# Substitutions in a nanobody against the transcriptional regulator BolA

Target, BolA from Pseudomonadota: MSDQHAAGAPADREGVIQQRLAVLTPLRSELIDDSARHAGHEGARGGGAHYRLLIVSPAFVGHSRVARHRMVHDALGDLMRSAIHALSIKALTPDEAASTSAVNS

Starting nanobody, numbered sequentially along the chain: EVQLVESGGGLVQPGGSLTLSCAASGFTFSIYAMAWYRQAPGKKRELVAGIYSDGYTAYMDSVKGRFTISRDNAKNSVYLQMNSLRAEDTAVYYCAALQIVGGRAALYWGQGTLVTVSS

Co-folded model of the target and the binder:
């Protein structure tokens, strides 16, 4: 643990979020800071960290979309009250992601 | 080589208890998340409980309050205490070691240990 910085970088925050998702065994986990996508954000509009998560996992097989979202929230735990101000989740099974509809739109 | 060896499975009556153990080798145990999964006949493998390197734990709803996951980094071992067992807990239980690399789980499985809950 060689780089304990006084202020957490956004990449360090994203790395912690990603590691919490490990128990969901994602084949693919893409976390996008949606606040940065709004370009021209001097201090970001509203100042919040808004993430979009695409997560593909066999753990979601047999679970409803509501249940999958709960699984993600449970894995993230306390991070939902600290590092994450808003989270948009797309939670797919491997079969759902393997269809071109998940990749192309 | 990475090895995960489960033990402690067996036949138990409803309401009974079992402790599963998983001995790990071949990787830096202390930095991996560890988890227990289970697979009943004809069913998909599902997460039961997970424990992170910092001790943070997560449980699926069906086992909350009945099962406890723990780890001992000095012994490279993870445990699952299962109390108040029910017939629906019958499954092969698998130990897993997990880390996220480049947005993808790096994942190792044990061989599994059978738990049968039957009167």
């Amino acid at each position: 643990m060689s780089d304990q910085h006084a202020a957490g970088a956004p990449a360090d925050r994203e790395g912690v979020i990603q590691q919490r998702l490990a128990v969901l065994t994602p084949l693919r986990s893409e976390l996008i800071d949606d606040s940065a996508r709004h370009a021209g954000h001097e201090g970001a509009r509203g100042g919040g960290a808004h993430y979009r998560l695409l997560i593909v996992s066999p753990a979601f097989v047999g679970h409803s979309r509501v249940a999958r979202h709960r699984m993600v929230h449970d894995a993230l735990g306390d991070l939902m009250r600290s590092a994450i101000h808003a989270l948009s989740i797309k939670a797919l099974t491997p079969d759902e992601a393997a269809s071109t509809s998940a990749v192309n739109s | 080589e990475v090895q995960l060896v489960e033990s402690g499975g067996g036949l138990v009556q409803p309401g009974g208890s079992l402790t599963l153990s998983c001995a790990a080798s071949g990787f830096t145990f202390s930095i991996y998340a560890m988890a227990w999964y289970r697979q009943a006949p004809g069913k998909k493998r599902e997460l039961v409980a997970g424990i992170y390197s910092d001790g943070y734990t997560a449980y699926m709803d069906s086992v909350k309050g009945r099962f406890t996951i723990s780890r001992d980094n000095a012994k490279n071992s993870v445990y699952l205490q299962m109390n108040s067992l029910r017939a629906e807990d019958t499954a092969v239980y698998y130990c897993a070691a997990l880390q996220i690399v480049g947005g993808r789980a790096a994942l190792y499985w044990g061989q599994g240990t059978l738990v049968t809950v039957s009167s």

All structures and binding outcomes reported here were computed, not measured.

## I100R

When I100R was introduced into the starting design, the first incumbent, predicted binding was greatly weakened. In the binder's CDR3 loop, I100 had rested against target Q18, Q19, A22 and P26, with a hydrogen bond from its backbone to Q19. The candidate could not be placed reliably on BolA. A long, charged side chain was probably a poor substitute for a compact hydrophobic one beside alanine and proline.

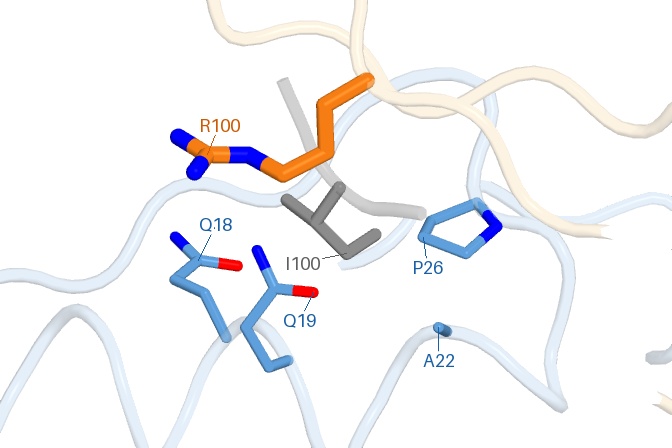
I100R laid onto the earlier design's pose, with the old side chain in gray, the new one in orange, and target Q18, Q19, A22 and P26 in blue. In every panel, a dashed line is a polar contact in that particular model; the discussion ignores those that don't recur across predictions.

## I100Y

I100Y was predicted to make the nanobody a far less potent binder than the incumbent. No dependable binding arrangement emerged to replace the isoleucine's contacts. Because uncharged tyrosine fared poorly too, charge alone was an unlikely explanation, and the site appeared to disfavor larger, more polar side chains.

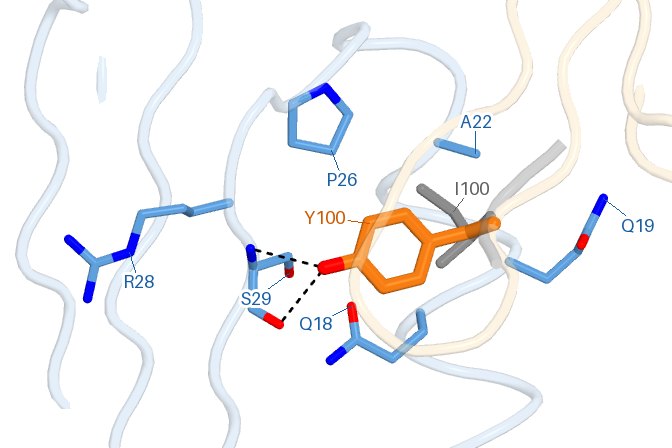
I100Y with target Q18, Q19, A22, P26, R28 and S29.

## G50R

G50R was strongly unfavorable for modelled binding relative to the incumbent. Binder G50, in CDR2, had only grazed target V23, and the position of the arginine candidate on BolA was uncertain. Glycine may have served by leaving room for the target helix, where arginine would add both bulk and a charge that is costly to bury.

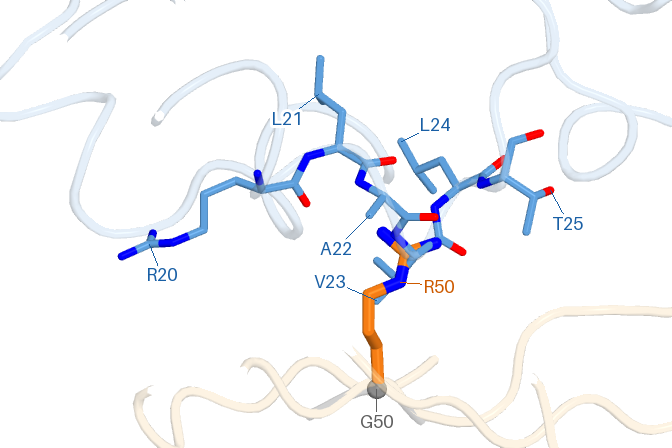
G50R laid onto the earlier design's pose, with target residues R20 through T25.

## R104Y

The R104Y candidate, set against the incumbent, was a weaker predicted binder. In CDR3, R104 had lain against target L27, a contact that the aliphatic part of arginine can make while its charged tip stays in water. A rigid ring may have been unable to do the same, although the complex was too uncertain to show this.

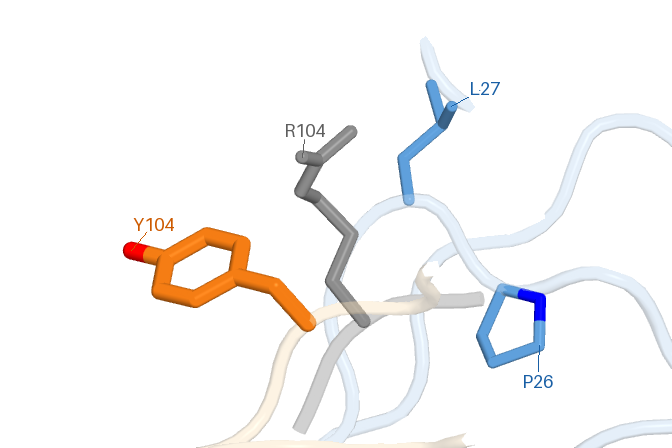
R104Y with target P26 and L27.

## G50Y

Per the model, binding after G50Y fell below that of the incumbent. The glycine's light contact with target V23 gave way to a poorly defined complex. A loss with a neutral side chain supported the idea of crowding at this CDR2 position, though the penalty was smaller than with arginine.

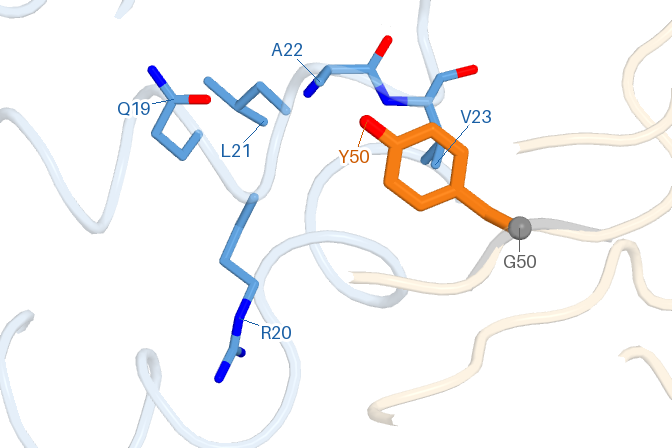
G50Y laid onto the earlier design's pose, with target residues Q19 through V23.

## G103S

When G103S was introduced into the incumbent, predicted binding was essentially unchanged, and the substitution was not kept. The binder shifted on the target, but this CDR3 residue retained its backbone hydrogen bond to the backbone of target S29. Such a bond needs no particular side chain, which may be why a small one was tolerated.

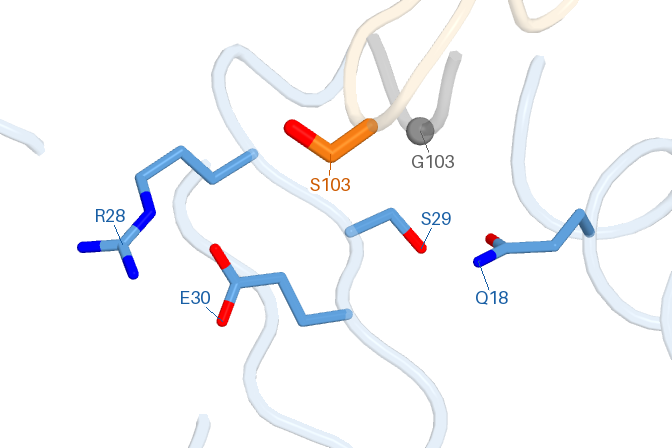
G103S with target Q18, R28, S29 and E30.

## A105P

A105P rendered the nanobody less potent than the incumbent in the prediction. In CDR3, A105 had touched target T25 and P26 and formed a main-chain hydrogen bond with P26. The candidate yielded no trustworthy complex. Proline lacks an amide hydrogen and restricts the backbone, and either property could have disrupted that pairing.

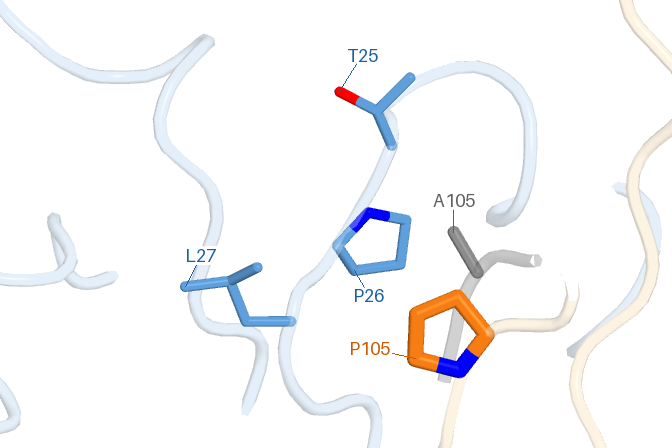
A105P with target T25, P26 and L27.

## R104L

R104L was unfavorable for computed binding compared with the incumbent. Leucine might seem a natural partner for target L27, which the arginine had contacted, but the candidate had no well-defined placement. As both leucine and tyrosine lost ground, arginine's flexibility or charge may have mattered in a way that the L27 contact did not reveal.

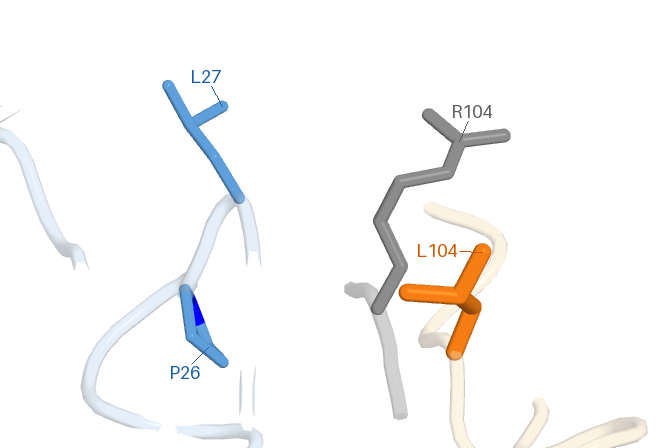
R104L with target P26 and L27.

## G50L

The G50L candidate was a much weaker predicted binder than the incumbent. Although leucine is chemically suited to target V23, the glycine's neighbor, no reliable complex was obtained. Charged, aromatic and aliphatic replacements had now all been harmful, suggesting a need for empty space or for glycine's backbone freedom. The penalties did not simply follow side-chain size.

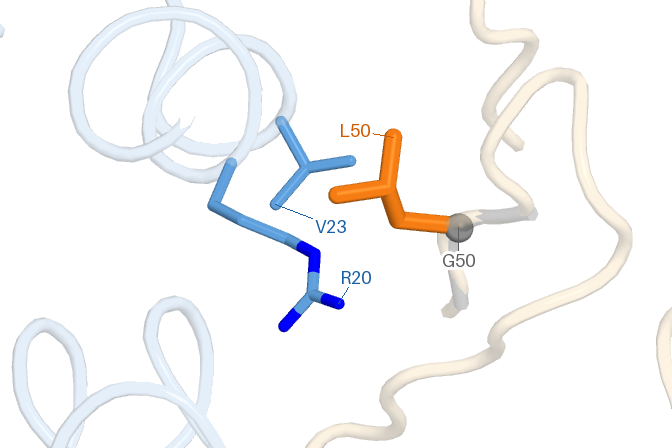
G50L laid onto the earlier design's pose, with target R20 and V23.

## Q99R

Per the model, binding after Q99R rose above that of the starting design, and this candidate became the incumbent. In CDR3, Q99 had made only glancing contact with target Q19, and the arginine brushed both Q19 and A22. These marginal contacts did not explain the gain.

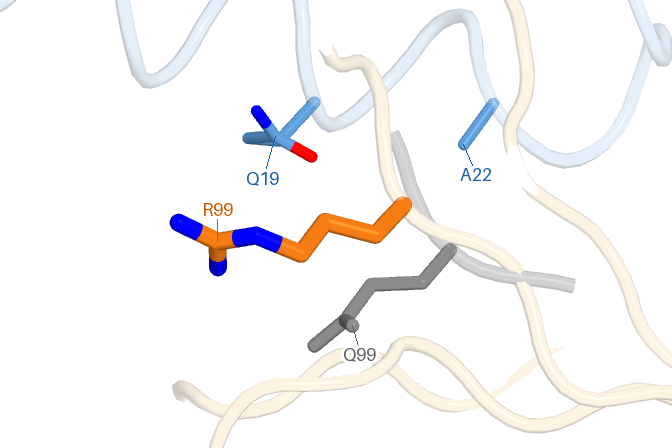
Q99R with target Q19 and A22.

## A58I

When A58I was added to the Q99R incumbent, predicted binding improved, and both substitutions were carried forward. Binder A58, in CDR2, had made no consistent contact, whereas isoleucine reached target V23 and A75. The larger hydrophobic side chain probably filled a gap beside these nonpolar residues, which lie on separate helices.

Elsewhere, binder Y37 gained a hydrogen bond and packing with target T25, and binder Y56 gained a hydrogen bond to the backbone of target D74. Binder Y52 and Y56 lost contact with target Q19 and D78, respectively.

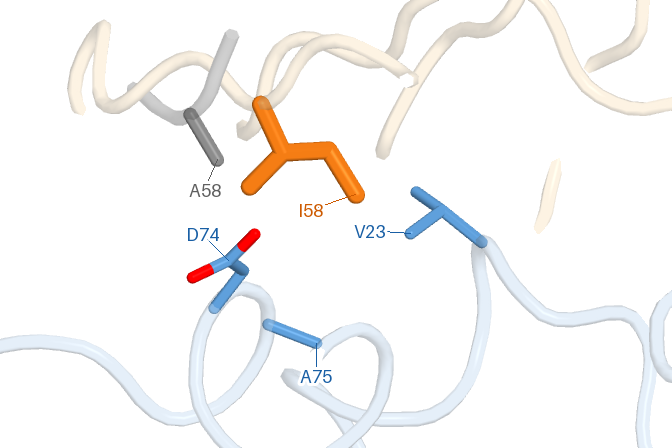
A58I with target V23, D74 and A75.

## S53V

S53V was predicted to leave the nanobody about as potent as the incumbent, and it was not adopted. Neither serine nor valine engaged BolA consistently from this CDR2 position, so the added hydrophobic surface apparently had nothing on the target to pack against.

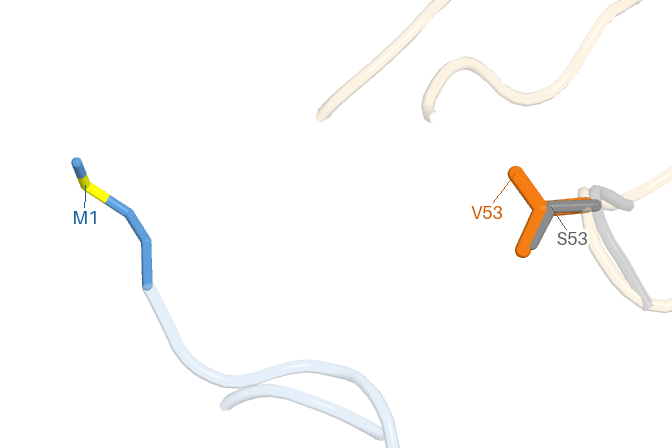
S53V with target M1.

## Y52I

Y52I was favorable for predicted binding, and it joined A58I/Q99R in a new incumbent. In CDR2, the tyrosine had contacted target R20 and V23 and hydrogen-bonded to the R20 backbone. Isoleucine instead sat against Q19, A22 and V23 as the binder moved on the target.

Binder A33 now met target A22. Binder Y37 gave up its hydrogen bond to the target V23 backbone and its packing with T25, while gaining contact with target P58 and a hydrogen bond to the A59 backbone. A salt bridge between binder D54 and target R20 was also lost. A compact aliphatic residue may have fitted the nonpolar face of the helix well enough to outweigh these losses, though its local effect could not be separated from the repositioning.

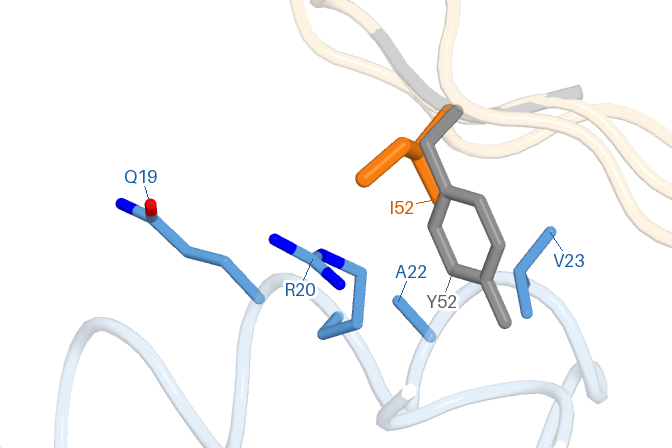
Y52I, with the old binder laid onto the new pose, beside target Q19, R20, A22 and V23.

## L107G

The L107G candidate, set against the incumbent, was a far weaker predicted binder. In CDR3, L107 had covered target T25, L27 and P58, and glycine maintained none of these contacts. The binder shifted, bringing its Y37 against target T25 and its I100 against target Q18 and A22. Binder I52 lost contact with A22, and binder Y56 lost its hydrogen bond to the target A75 backbone. The new contacts apparently could not make up for removing a hydrophobic anchor.

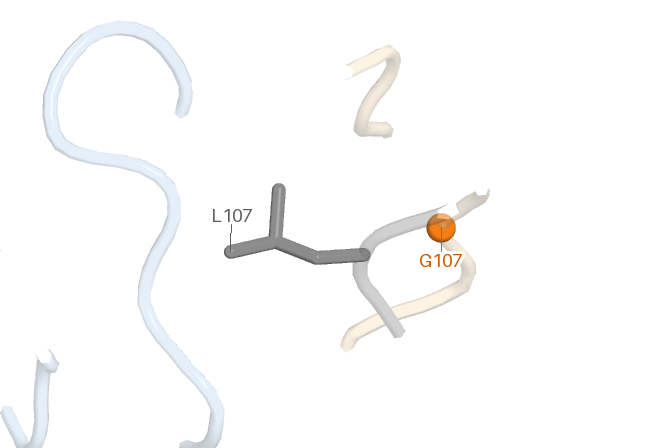
L107G, with the old binder laid onto the new pose and no target residue near enough to be drawn.

## L107R

Per the model, binding after L107R dropped far below that of the incumbent. Arginine still touched target L27, but not T25 or P58, and binder I58 lost contact with target L24. Binder Y37 gained packing with T25, and binder K44 formed a salt bridge with target D95. Bulk alone thus seemed insufficient at position 107, probably because the largely nonpolar patch was a poor setting for a charge.

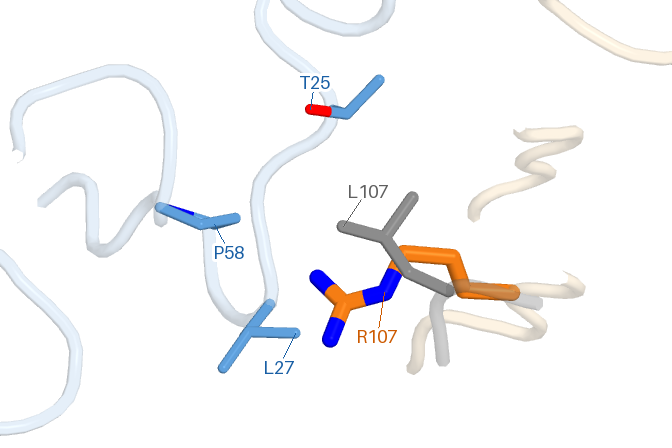
L107R with target T25, L27 and P58.

## L107D

When L107D was introduced into the incumbent, predicted binding was again greatly weakened. The short, charged aspartate held none of the leucine's contacts, and the binder changed position. Its Y37 left target P58 and A59 and returned to T25 and the V23 backbone. Binder A33 lost target A22, while binder Y56 gained target G77. Large losses with glycine and with either charge pointed to a need for hydrophobic packing here.

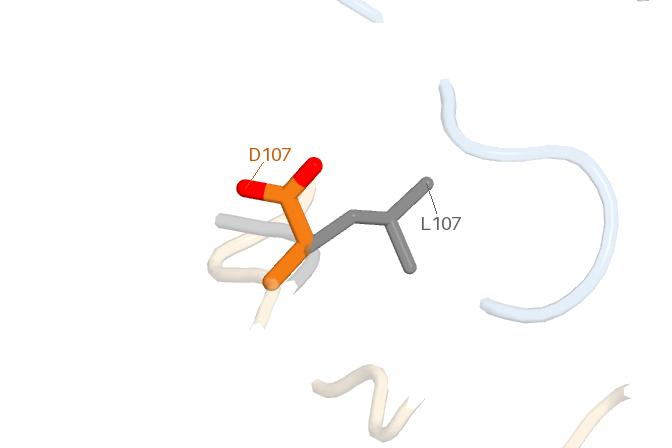
L107D, with the old binder laid onto the new pose and no target residue near enough to be drawn.

## I58Y

I58Y left the nanobody about as potent as the incumbent in the prediction, so isoleucine was retained. Tyrosine preserved the contacts with target V23, L24 and A75 and extended to M71 and D74, while binder L47 gained contact with L24. However, binder D61 came close to the like-charged target D74, binder Y56 lost its hydrogen bond to the D74 backbone, and binder L107 lost target L27. These costs may have cancelled the benefit of wider packing.

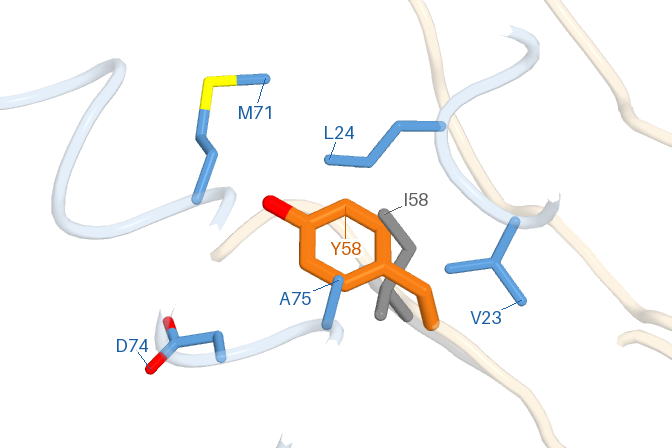
I58Y with target V23, L24, M71, D74 and A75.

## L98G

L98G had essentially no effect on predicted binding, and the incumbent stood. In CDR3, L98 had rested on target A22, T25 and P26, whereas glycine made no lasting contact. Binder I100 gained contact with P26 and binder D61 formed a salt bridge with target R70, although binder Y56 lost its hydrogen bond to the target A75 backbone. The gains may have compensated, or the leucine may have contributed less than its contacts implied.

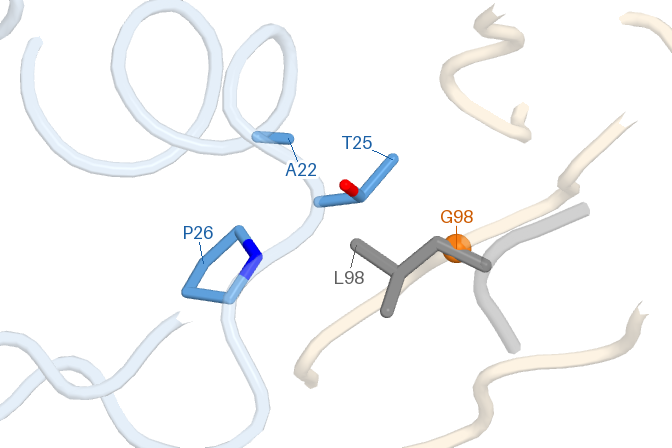
L98G with target A22, T25 and P26.

## Y52I/A58I/Q99R

The best design overall carried Y52I/A58I/Q99R. Its predicted binding was far better than that of the starting nanobody, and its interface was modelled with confidence.

Final sequence: EVQLVESGGGLVQPGGSLTLSCAASGFTFSIYAMAWYRQAPGKKRELVAGIISDGYTIYMDSVKGRFTISRDNAKNSVYLQMNSLRAEDTAVYYCAALRIVGGRAALYWGQGTLVTVSS

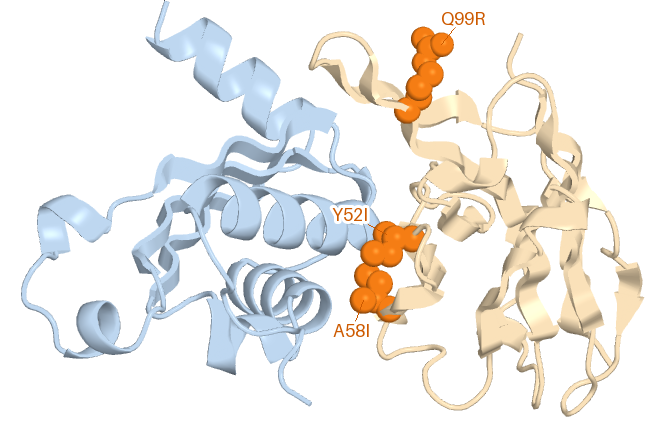
The whole final complex, with BolA in pale blue, the nanobody in pale orange and the Y52I/A58I/Q99R side chains as orange spheres.

## What the predictions favored against BolA

The predictions favored hydrophobic side chains on neighboring, largely nonpolar patches of the target. Binder position 52 did better with isoleucine than with tyrosine on the helix bearing target Q19, A22 and V23. Position 58 benefited from enough reach to meet target V23 and A75, which isoleucine and tyrosine supplied about equally well. Leucine at 107, over target T25, L27 and P58, far outperformed every replacement tried. Arginine was preferred to glutamine at 99, for reasons the contacts left open.

Binder tyrosines provided the hydrogen bonds, Y37 to target T25 and the A59 backbone, and Y56 to the backbone of target D74 and A75. Binder A33, K44, L47 and M60 added packing. None of these positions was varied, so their preferences remained untested.

In the starting design, the predictions also favored keeping binder G50, I100, R104 and A105, although I100 and R104 were not among the main contacts of the final complex. G103S, S53V and L98G made little difference. The changes to avoid were a large side chain at 50, arginine or tyrosine at 100, leucine or tyrosine at 104, proline at 105, and glycine or a charged residue at 107.